A methionine on one of the target's helices lies at the middle of this binding site, flanked by further methionines, leucines and charged residues. The target is a bacterial nucleoid-associated protein of the YbaB/EbfC family, and the binder is a nanobody. All structures are computed, and every effect on binding reflects how a structure prediction model rates the interface, with nothing measured.

Target sequence: MLDKMKELWEMKRQMDEIKKELDAVTLESEDNYVRVGISGSQEIKSVFIKVELPSADKAKLEASLAETINRAVKQSQKAAAEKMSKLSGFKLPGQA

Starting nanobody: EVQLVESGGGLVQAGGSLRLSCVASGIILMISLLAWYRQPPGNERDWVATIFRGRTLYADSVKGRFTVSRDNAKNTLYLQMNSLEPEDTATYYCWDYLYNIWGQGTLVTVSS

Backbone model:
């Protein structure tokens, strides 16, 4: 039981290190209306509205934001996958 | 946009087998610590199994009967359950530590 808890703790510690590395990755996605910054762990870091708000079309801005966030999420997923695929020799014992 | 969806639950007689699947979308399973939990009727959610980078751990109550595995090409987590007992009756959930998300669960009922 104690050995199992130690192994779970070590797995969590290793995962937390990977999370920190992904958090440090910064990506951007944008269109004509907005620019969205996202981390490699899919945390939205920034939203910048590129147009003047008094003259902005609210519906277009809202649609643009949703689309840009979705693209940012996909970029984050790709970056995380690429980071893991670059881990040379990563093959744990006991893996079938 | 990030989702885990469990499937494969159902009604099975004691001694039988089931394989549960957890299909991930919006995340890449190979980079996360993944687990199966179960919630028996009227009880709290109990840990069942964990997989991380090919290392696996099991609760004592399921060791030797259950096998957790992952198919990276299909972005799917599996739980093979053999020699099922009525005490295994529960809603089974998959969990991803990196994104702290749960699936909605799949019900397993084991009858005598």
């Amino acid at each position: 039981m104690l050995d199992k808890m130690k192994e779970l703790w070590e797995m969590k510690r290793q995962m937390d290190e990977i999370k920190k590395e992904l958090d440090a990755v910064t990506l951007e996605s944008e269109d004509n209306y907005v620019r969205v910054g996202i981390s490699g762990s899919q945390e939205i870091k920034s939203v910048f509205i590129k147009v003047e708000l008094p003259s902005a079309d609210k519906a277009k801005l809202e649609a643009s934001l949703a689309e840009t966030i979705n693209r940012a999420v996909k970029q984050s997923q790709k970056a995380a996958a690429e980071k893991m695929s670059k881990l040379s020799g990563f093959k744990l014992p006991g893996q079938a | 946009e990030v989702q885990l969806v469990e499937s494969g639950g159902g009604l099975v007689q004691a001694g039988g087998s089931l394989r549960l699947s957890c299909v991930a979308s919006g995340i890449i399973l190979m980079i996360s610590l993944l687990a199966w939990y179960r919630q028996p009727p009227g009880n709290e959610r109990d840990w069942v199994a964990t997989i991380f980078r090919g290392r696996t751990l099991y609760a004592d109550s399921v060791k030797g009967r259950f096998t957790v595995s992952r198919d990276n090409a299909k972005n799917t987590l599996y739980l093979q359950m053999n020699s099922l007992e009525p005490e295994d009756t529960a809603t089974y959930y998959c969990w991803d530590y990196l994104y702290n998300i749960w699936g909605q669960g799949t019900l397993v009922t084991v009858s005598s």

Numbering runs sequentially along each chain, without an antibody scheme. The central methionine, target M15, belongs to a helical face running from K4 to D23. Beside it lie the target's loop at S41 and Q42 and a helical stretch from Q77 to S85. All edits are to the nanobody, and each mutant is compared with the baseline, the leading design at that point.

## Mutant 1: CDR1 and CDR2

Together, M30->E, I31->G, S32->R and F52->R are expected to enhance affinity over the starting design. In CDR1, E30 hydrogen-bonds to target S85, and R32 lies against target M84, which position 31 now only grazes. In CDR2, R52 keeps the phenylalanine's contacts with target M11 and M15 and adds a hydrogen bond to Q14. Arginine plausibly suits this spot because its hydrocarbon stem can cover methionine while its tip reaches a polar partner. No edit can be credited alone, and all four enter the baseline.

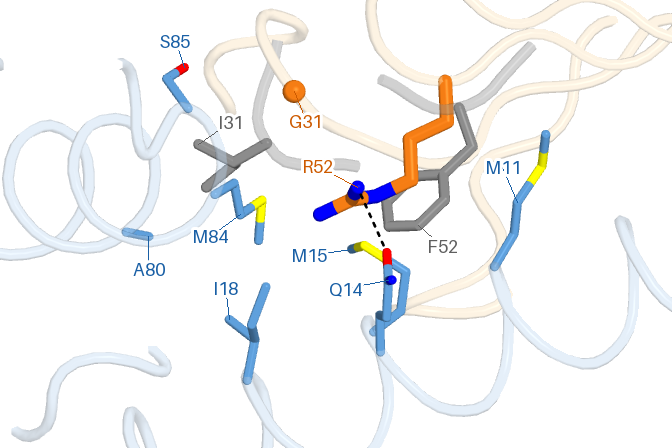
F52->R and I31->G near target M11, Q14, M15 and M84, with old side chains in gray, new ones in orange and target residues in blue. The close-ups each come from a single predicted structure, whose polar contacts are dashed; some don't hold up in repeat predictions, and the text doesn't count them.

## Mutant 2: position 57

L57->N brings a large predicted loss. This CDR2 leucine nestles among target K4, E7, L8 and M11, and with asparagine the model finds no reliable pose. A polar amide is probably a poor cover for leucine, methionine and the stems of the charged residues.

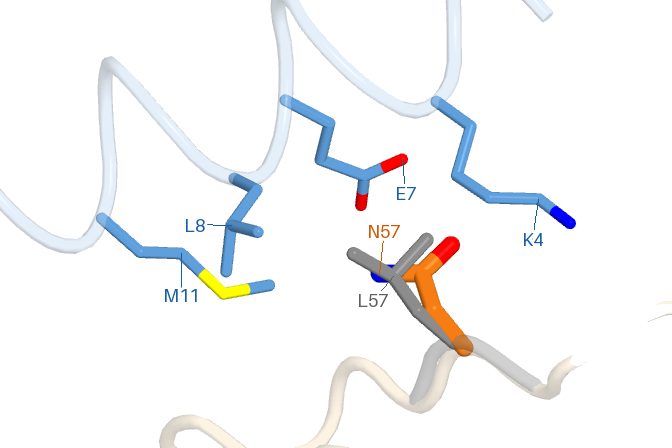
L57->N, laid onto the baseline pose beside target K4, E7, L8 and M11.

## Mutant 3: positions 28, 32 and 52

With I28->L, R32->S and R52->F, the nanobody is predicted to bind more weakly. L28 only brushes target Q77 and A81, S32 largely lets go of M84, and F52 touches Q14 without a hydrogen bond. Binder L98 gains contact with target L22, which apparently does not compensate. The baseline stands.

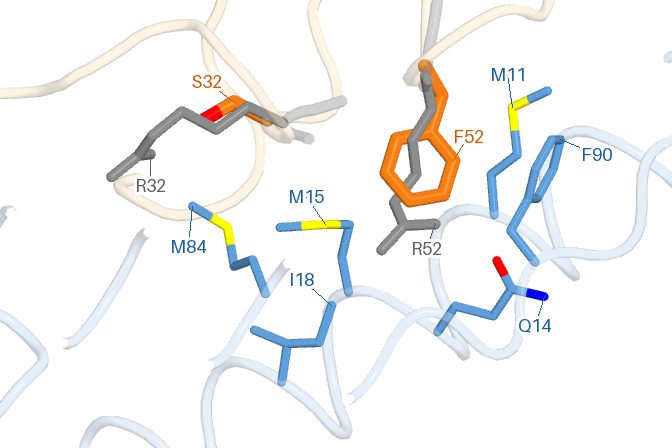
R52->F and R32->S near target M11, Q14, M15 and M84.

## Mutant 4: CDR2 and CDR3

The combination G54->T, L98->Y and Y99->F gives a predicted gain. Where L98 meets target M15 and K19, the larger tyrosine also reaches L22, S41 and M84. Binder R52 meanwhile acquires a hydrogen bond to the backbone of target M84. Position 54 has no lasting target contact in either form, and position 99 stays marginal near target S41. The ring at 98 is thus the likeliest contributor, though it is not tested alone. All three edits are carried forward.

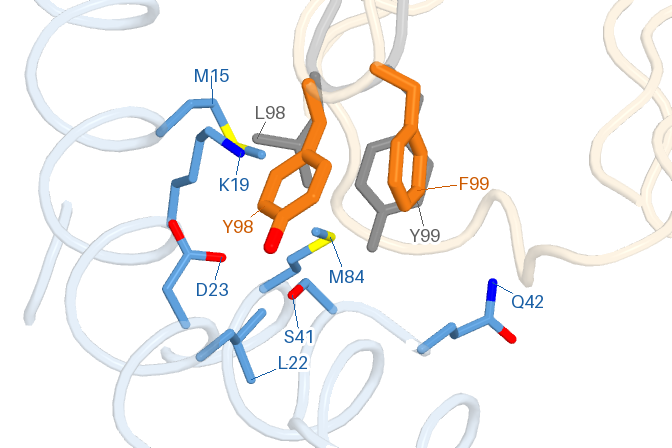
L98->Y and Y99->F near target M15, K19, L22, S41 and M84.

## Mutant 5: positions 32, 53 and 57

R32->Y, R53->M and L57->N are expected to reduce affinity sharply, and no dependable complex emerges. The baseline arginines rest on target M84 (R32) and on S85 and L87 (R53). Since L57->N is so costly alone, little can be inferred about the other edits.

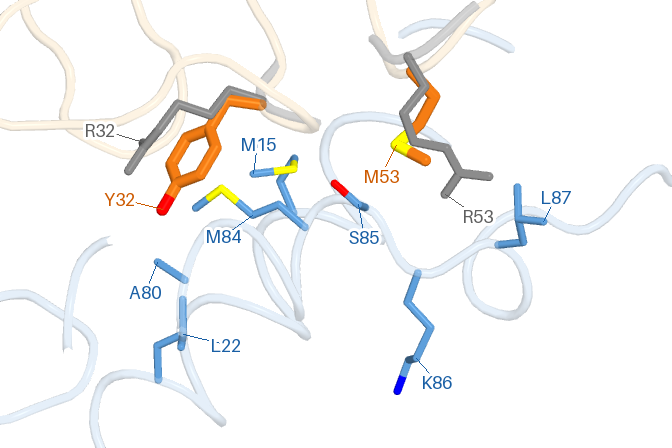
R32->Y and R53->M, overlaid on the baseline pose near target M84, S85 and L87.

## Mutant 6: CDR1 and position 98

A mutant carrying G26->R, I28->G, L33->A and Y98->K is predicted to bind far more weakly, with its placement uncertain. Shrinking I28 and L33 removes carbon that covers target Q77 and A81, and M11, K12 and M15, respectively. The ring at 98 also goes, and arginine may disturb the backbone hydrogen bonds from binder G26 to target Q42 and Q77.

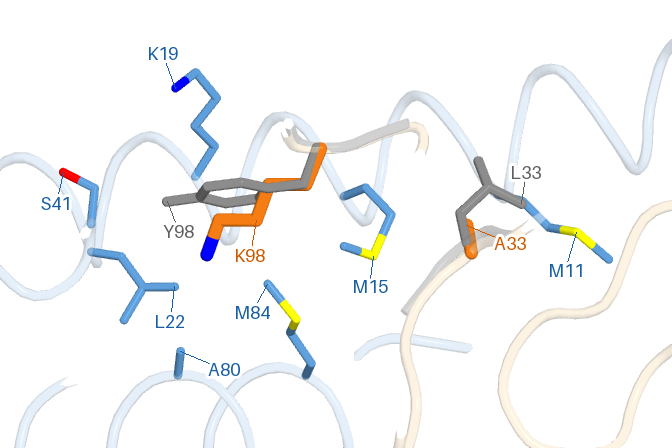
Y98->K and L33->A, laid onto the baseline pose near target M11, M15, K19 and L22.

## Mutant 7: position 97

Y97->N alone causes a large predicted loss and leaves the pose unresolved. This CDR3 tyrosine lies across target K12, M15 and D16 and hydrogen-bonds to D16. Asparagine can form hydrogen bonds too, but presumably lacks both the reach and the broad nonpolar face.

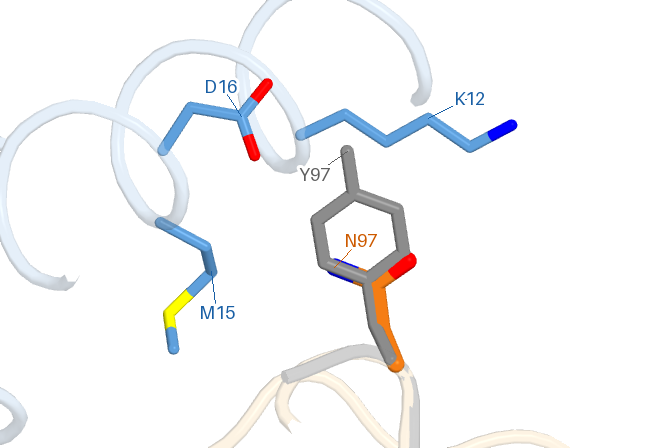
Y97->N, superimposed on the baseline pose at target K12, M15 and D16.

## Mutant 8: positions 33, 55 and 58

L33->E, R55->Y and Y58->H are expected to reduce affinity greatly. The model cannot settle on a complex, but the baseline suggests reasons: E33 would put a charge against target M11 and M15, and Y55 cannot keep the salt bridge to target E7. Binder Y58 bonds to target K4 through its backbone, so that edit is harder to interpret.

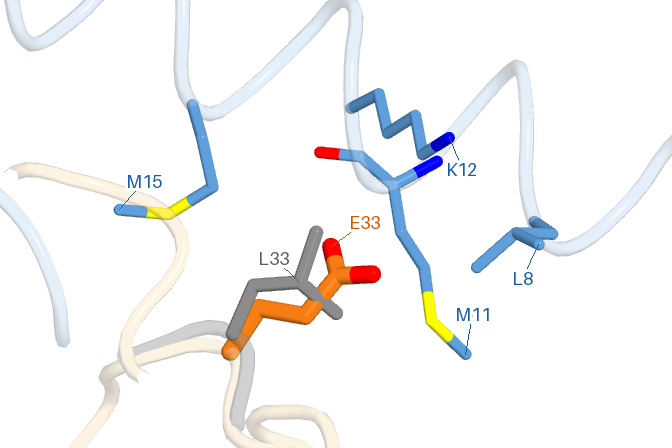
L33->E, overlaid on the baseline pose near target L8, M11, K12 and M15.

## Mutant 9: positions 28, 31, 32 and 52

For I28->L, G31->I, R32->S and R52->F, the prediction is much weaker binding, without a trustworthy pose. These are the edits of mutant 3 plus the original isoleucine at 31, and phenylalanine now forfeits R52's bond to the backbone of target M84. The baseline has changed since mutant 3, so the steeper loss cannot be assigned to I31.

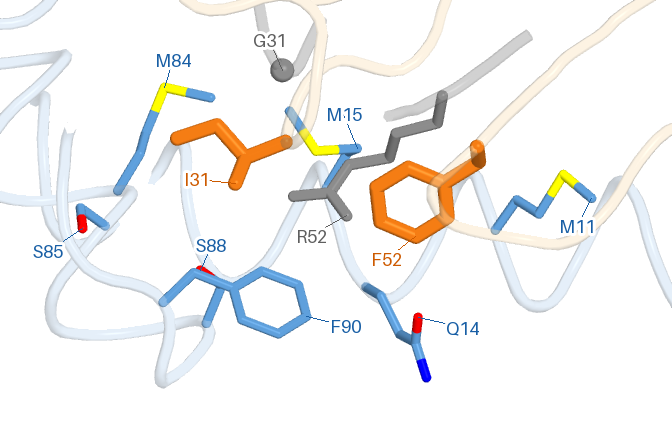
R52->F and G31->I near target M11, Q14, M15 and M84.

## Mutant 10: positions 30, 33, 59 and 98

The set E30->W, L33->Y, A59->D and Y98->L yields a large predicted loss and an ill-defined interface. Binder E30 and A59 make only glancing contacts in the baseline. More plausibly, tyrosine at 33 crowds target M11, K12 and M15, or leucine at 98 covers less of the surface between target L22 and M84.

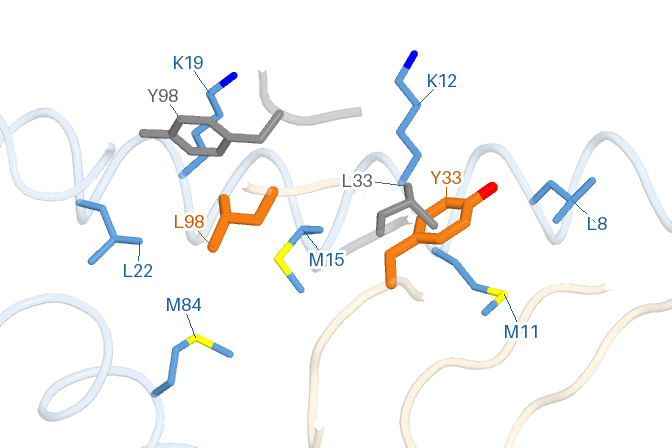
Y98->L and L33->Y near target M11, M15, L22 and M84.

## Mutant 11: positions 28, 32, 55 and 98

I28->T, R32->T, R55->K and Y98->L are predicted to weaken binding severely, and no convincing pose remains. The threonines offer less nonpolar surface to target A81 and M84, and the ring at 98 is again removed. Lysine keeps the charge facing target E7, though perhaps not the geometry. The effects cannot be separated.

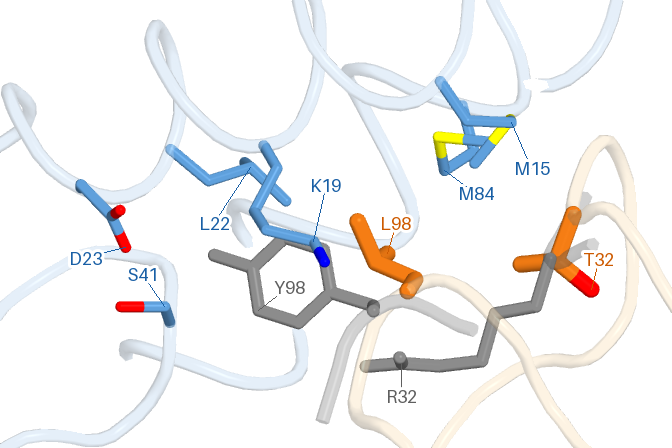
Y98->L and R32->T near target M15, K19, L22 and M84.

## Mutant 12: positions 30, 53 and 98

With E30->F, R53->H and Y98->N, expected affinity falls steeply, and the nanobody has no well-defined position. Histidine shortens the side chain that meets target S85 and L87, while phenylalanine adds bulk nearby. Asparagine at 98 is probably too small and polar to cover target M15, L22 and M84.

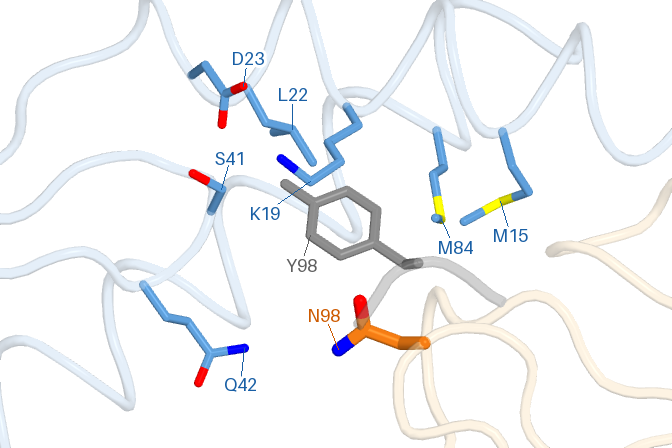
Y98->N near target M15, K19, L22, S41 and M84.

## Mutant 13: position 30

E30->Q is expected to enhance affinity. By this stage the baseline glutamate merely skims target A81, M84 and S85, whereas glutamine hydrogen-bonds to S85. Binder Y98 also gains a hydrogen bond to target S41. A neutral amide of the same length may be easier to accommodate here, as it can both donate and accept hydrogen bonds without burying a charge. Q30 joins the baseline.

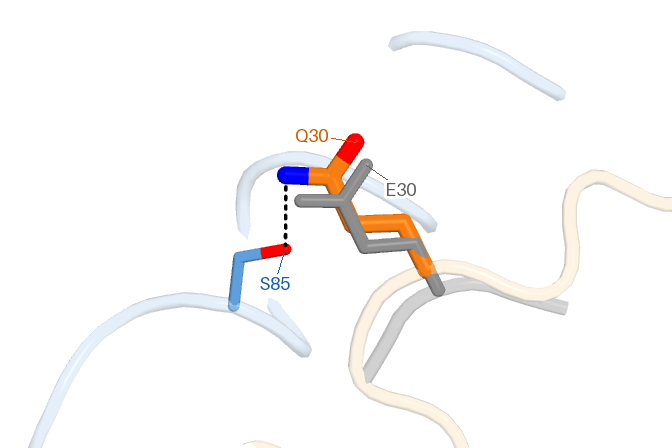
E30->Q beside target S85.

## Mutant 14: positions 32, 55 and 99

Combining R32->M, R55->Y and F99->H produces a large predicted loss, with no credible binding mode. As in mutant 8, tyrosine at 55 removes the charge that pairs with target E7. Changes to the contacts of binder R32 with target M84, and of F99 with target S41, could also contribute.

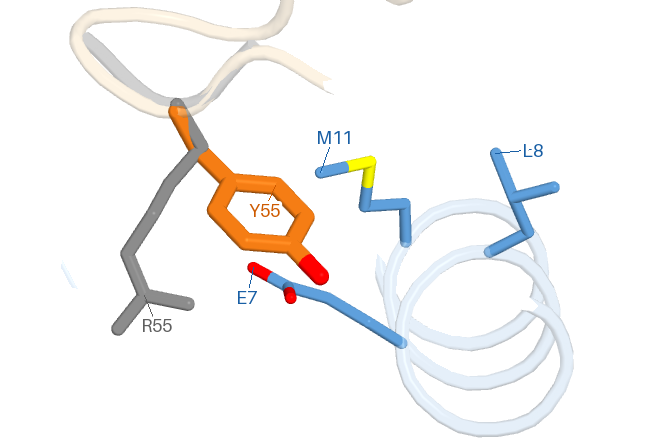
R55->Y, laid onto the baseline pose near target E7, L8 and M11.

## Mutant 15: position 31

The G31->D mutant is predicted to bind much more weakly, and its pose is unreliable. Glycine has only slight contact with target M84 and S85, so lost contacts do not explain this. The starting design accommodates isoleucine here, which points less to size than to an unwelcome charge beside target M84 or an altered CDR1 shape.

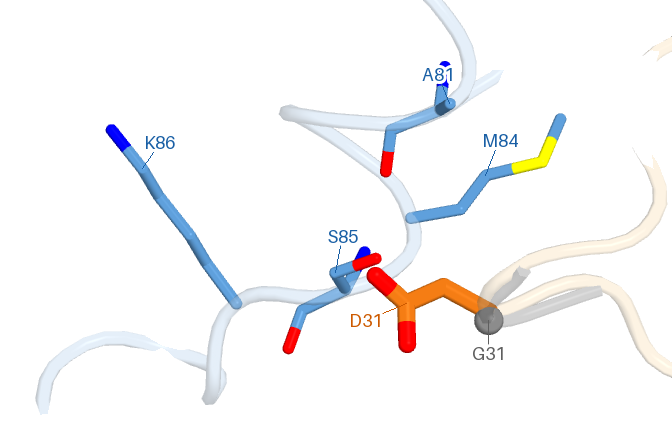
G31->D, overlaid on the baseline pose near target A81, M84 and S85.

## Mutant 16: positions 28, 50, 52 and 99

I28->V, T50->S, R52->S and F99->L are expected to reduce affinity drastically, leaving no secure pose. Each shrinks a contacting side chain, including T50 against target L8. Serine at 52 may matter most, being too short to span target M11 and M15 and bond to both Q14 and the M84 backbone.

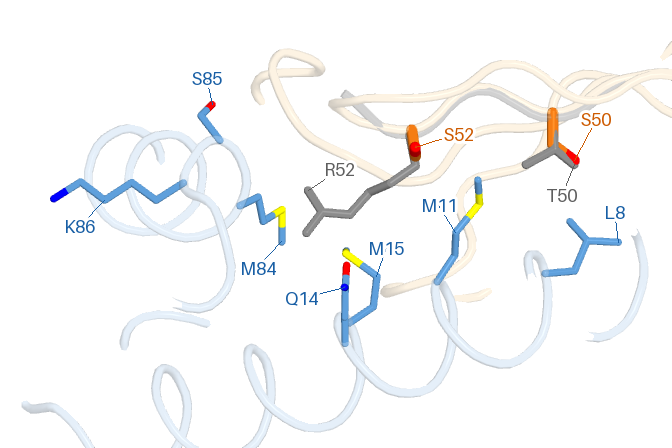
R52->S and T50->S, superimposed on the baseline pose near target L8, M11, Q14, M15 and M84.

## Mutant 17: position 98

On its own, Y98->K gives a large predicted loss, and the model no longer places the nanobody with confidence. Lysine lacks the ring that covers target M15, L22 and M84 and the hydroxyl suited to S41. Its charge may also be repelled by target K19.

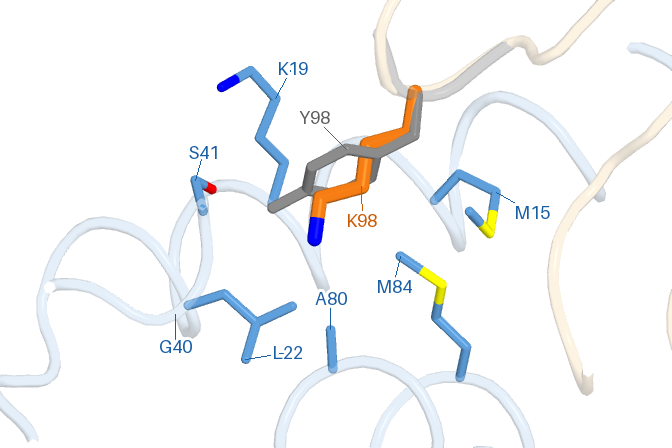
Y98->K, laid onto the baseline pose near target M15, K19, L22, S41 and M84.

## Mutant 18: positions 28, 31 and 52

After I28->T, G31->L and R52->F, predicted binding is far weaker and the pose is in doubt. Threonine offers less to target Q77, K78 and A81, and leucine adds bulk near M84. Phenylalanine again gives up the hydrogen bonds of binder R52, a change shared with mutants 3 and 9 but never isolated.

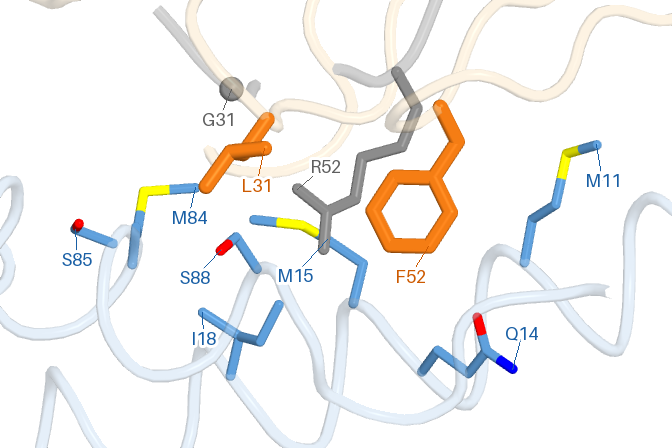
R52->F and G31->L near target M11, Q14, M15 and M84.

## What the target asks of a binder

The best design is mutant 13, which has a confidently modelled interface and is predicted to bind far more tightly than the starting nanobody. Its net edits are M30->Q, I31->G, S32->R, F52->R, G54->T, L98->Y and Y99->F.

Final nanobody: EVQLVESGGGLVQAGGSLRLSCVASGIILQGRLLAWYRQPPGNERDWVATIRRTRTLYADSVKGRFTVSRDNAKNTLYLQMNSLEPEDTATYYCWDYYFNIWGQGTLVTVSS

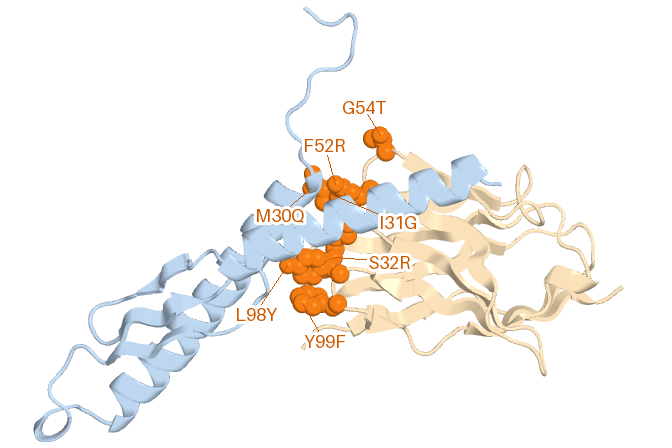
The final complex, with the target in pale blue, the binder in pale orange and side chains that differ from the start as orange spheres.

The predictions favor broad nonpolar cover of target L8, M11, M15, L22 and M84, with hydrogen bonds around its edges. Single edits give the clearest evidence, supporting leucine at binder 57, tyrosines at 97 and 98 that pack while bonding to target D16 and S41, and a neutral glutamine at 30 facing target S85.

Grouped edits suggest, less firmly, keeping binder I28 and L33 for packing, R32 against target M84, R52 bridging target Q14 and the M84 backbone, and R55 paired with target E7. The predictions argue against short polar side chains at binder 57 or 97, lysine at 98, and aspartate in place of the glycine at 31.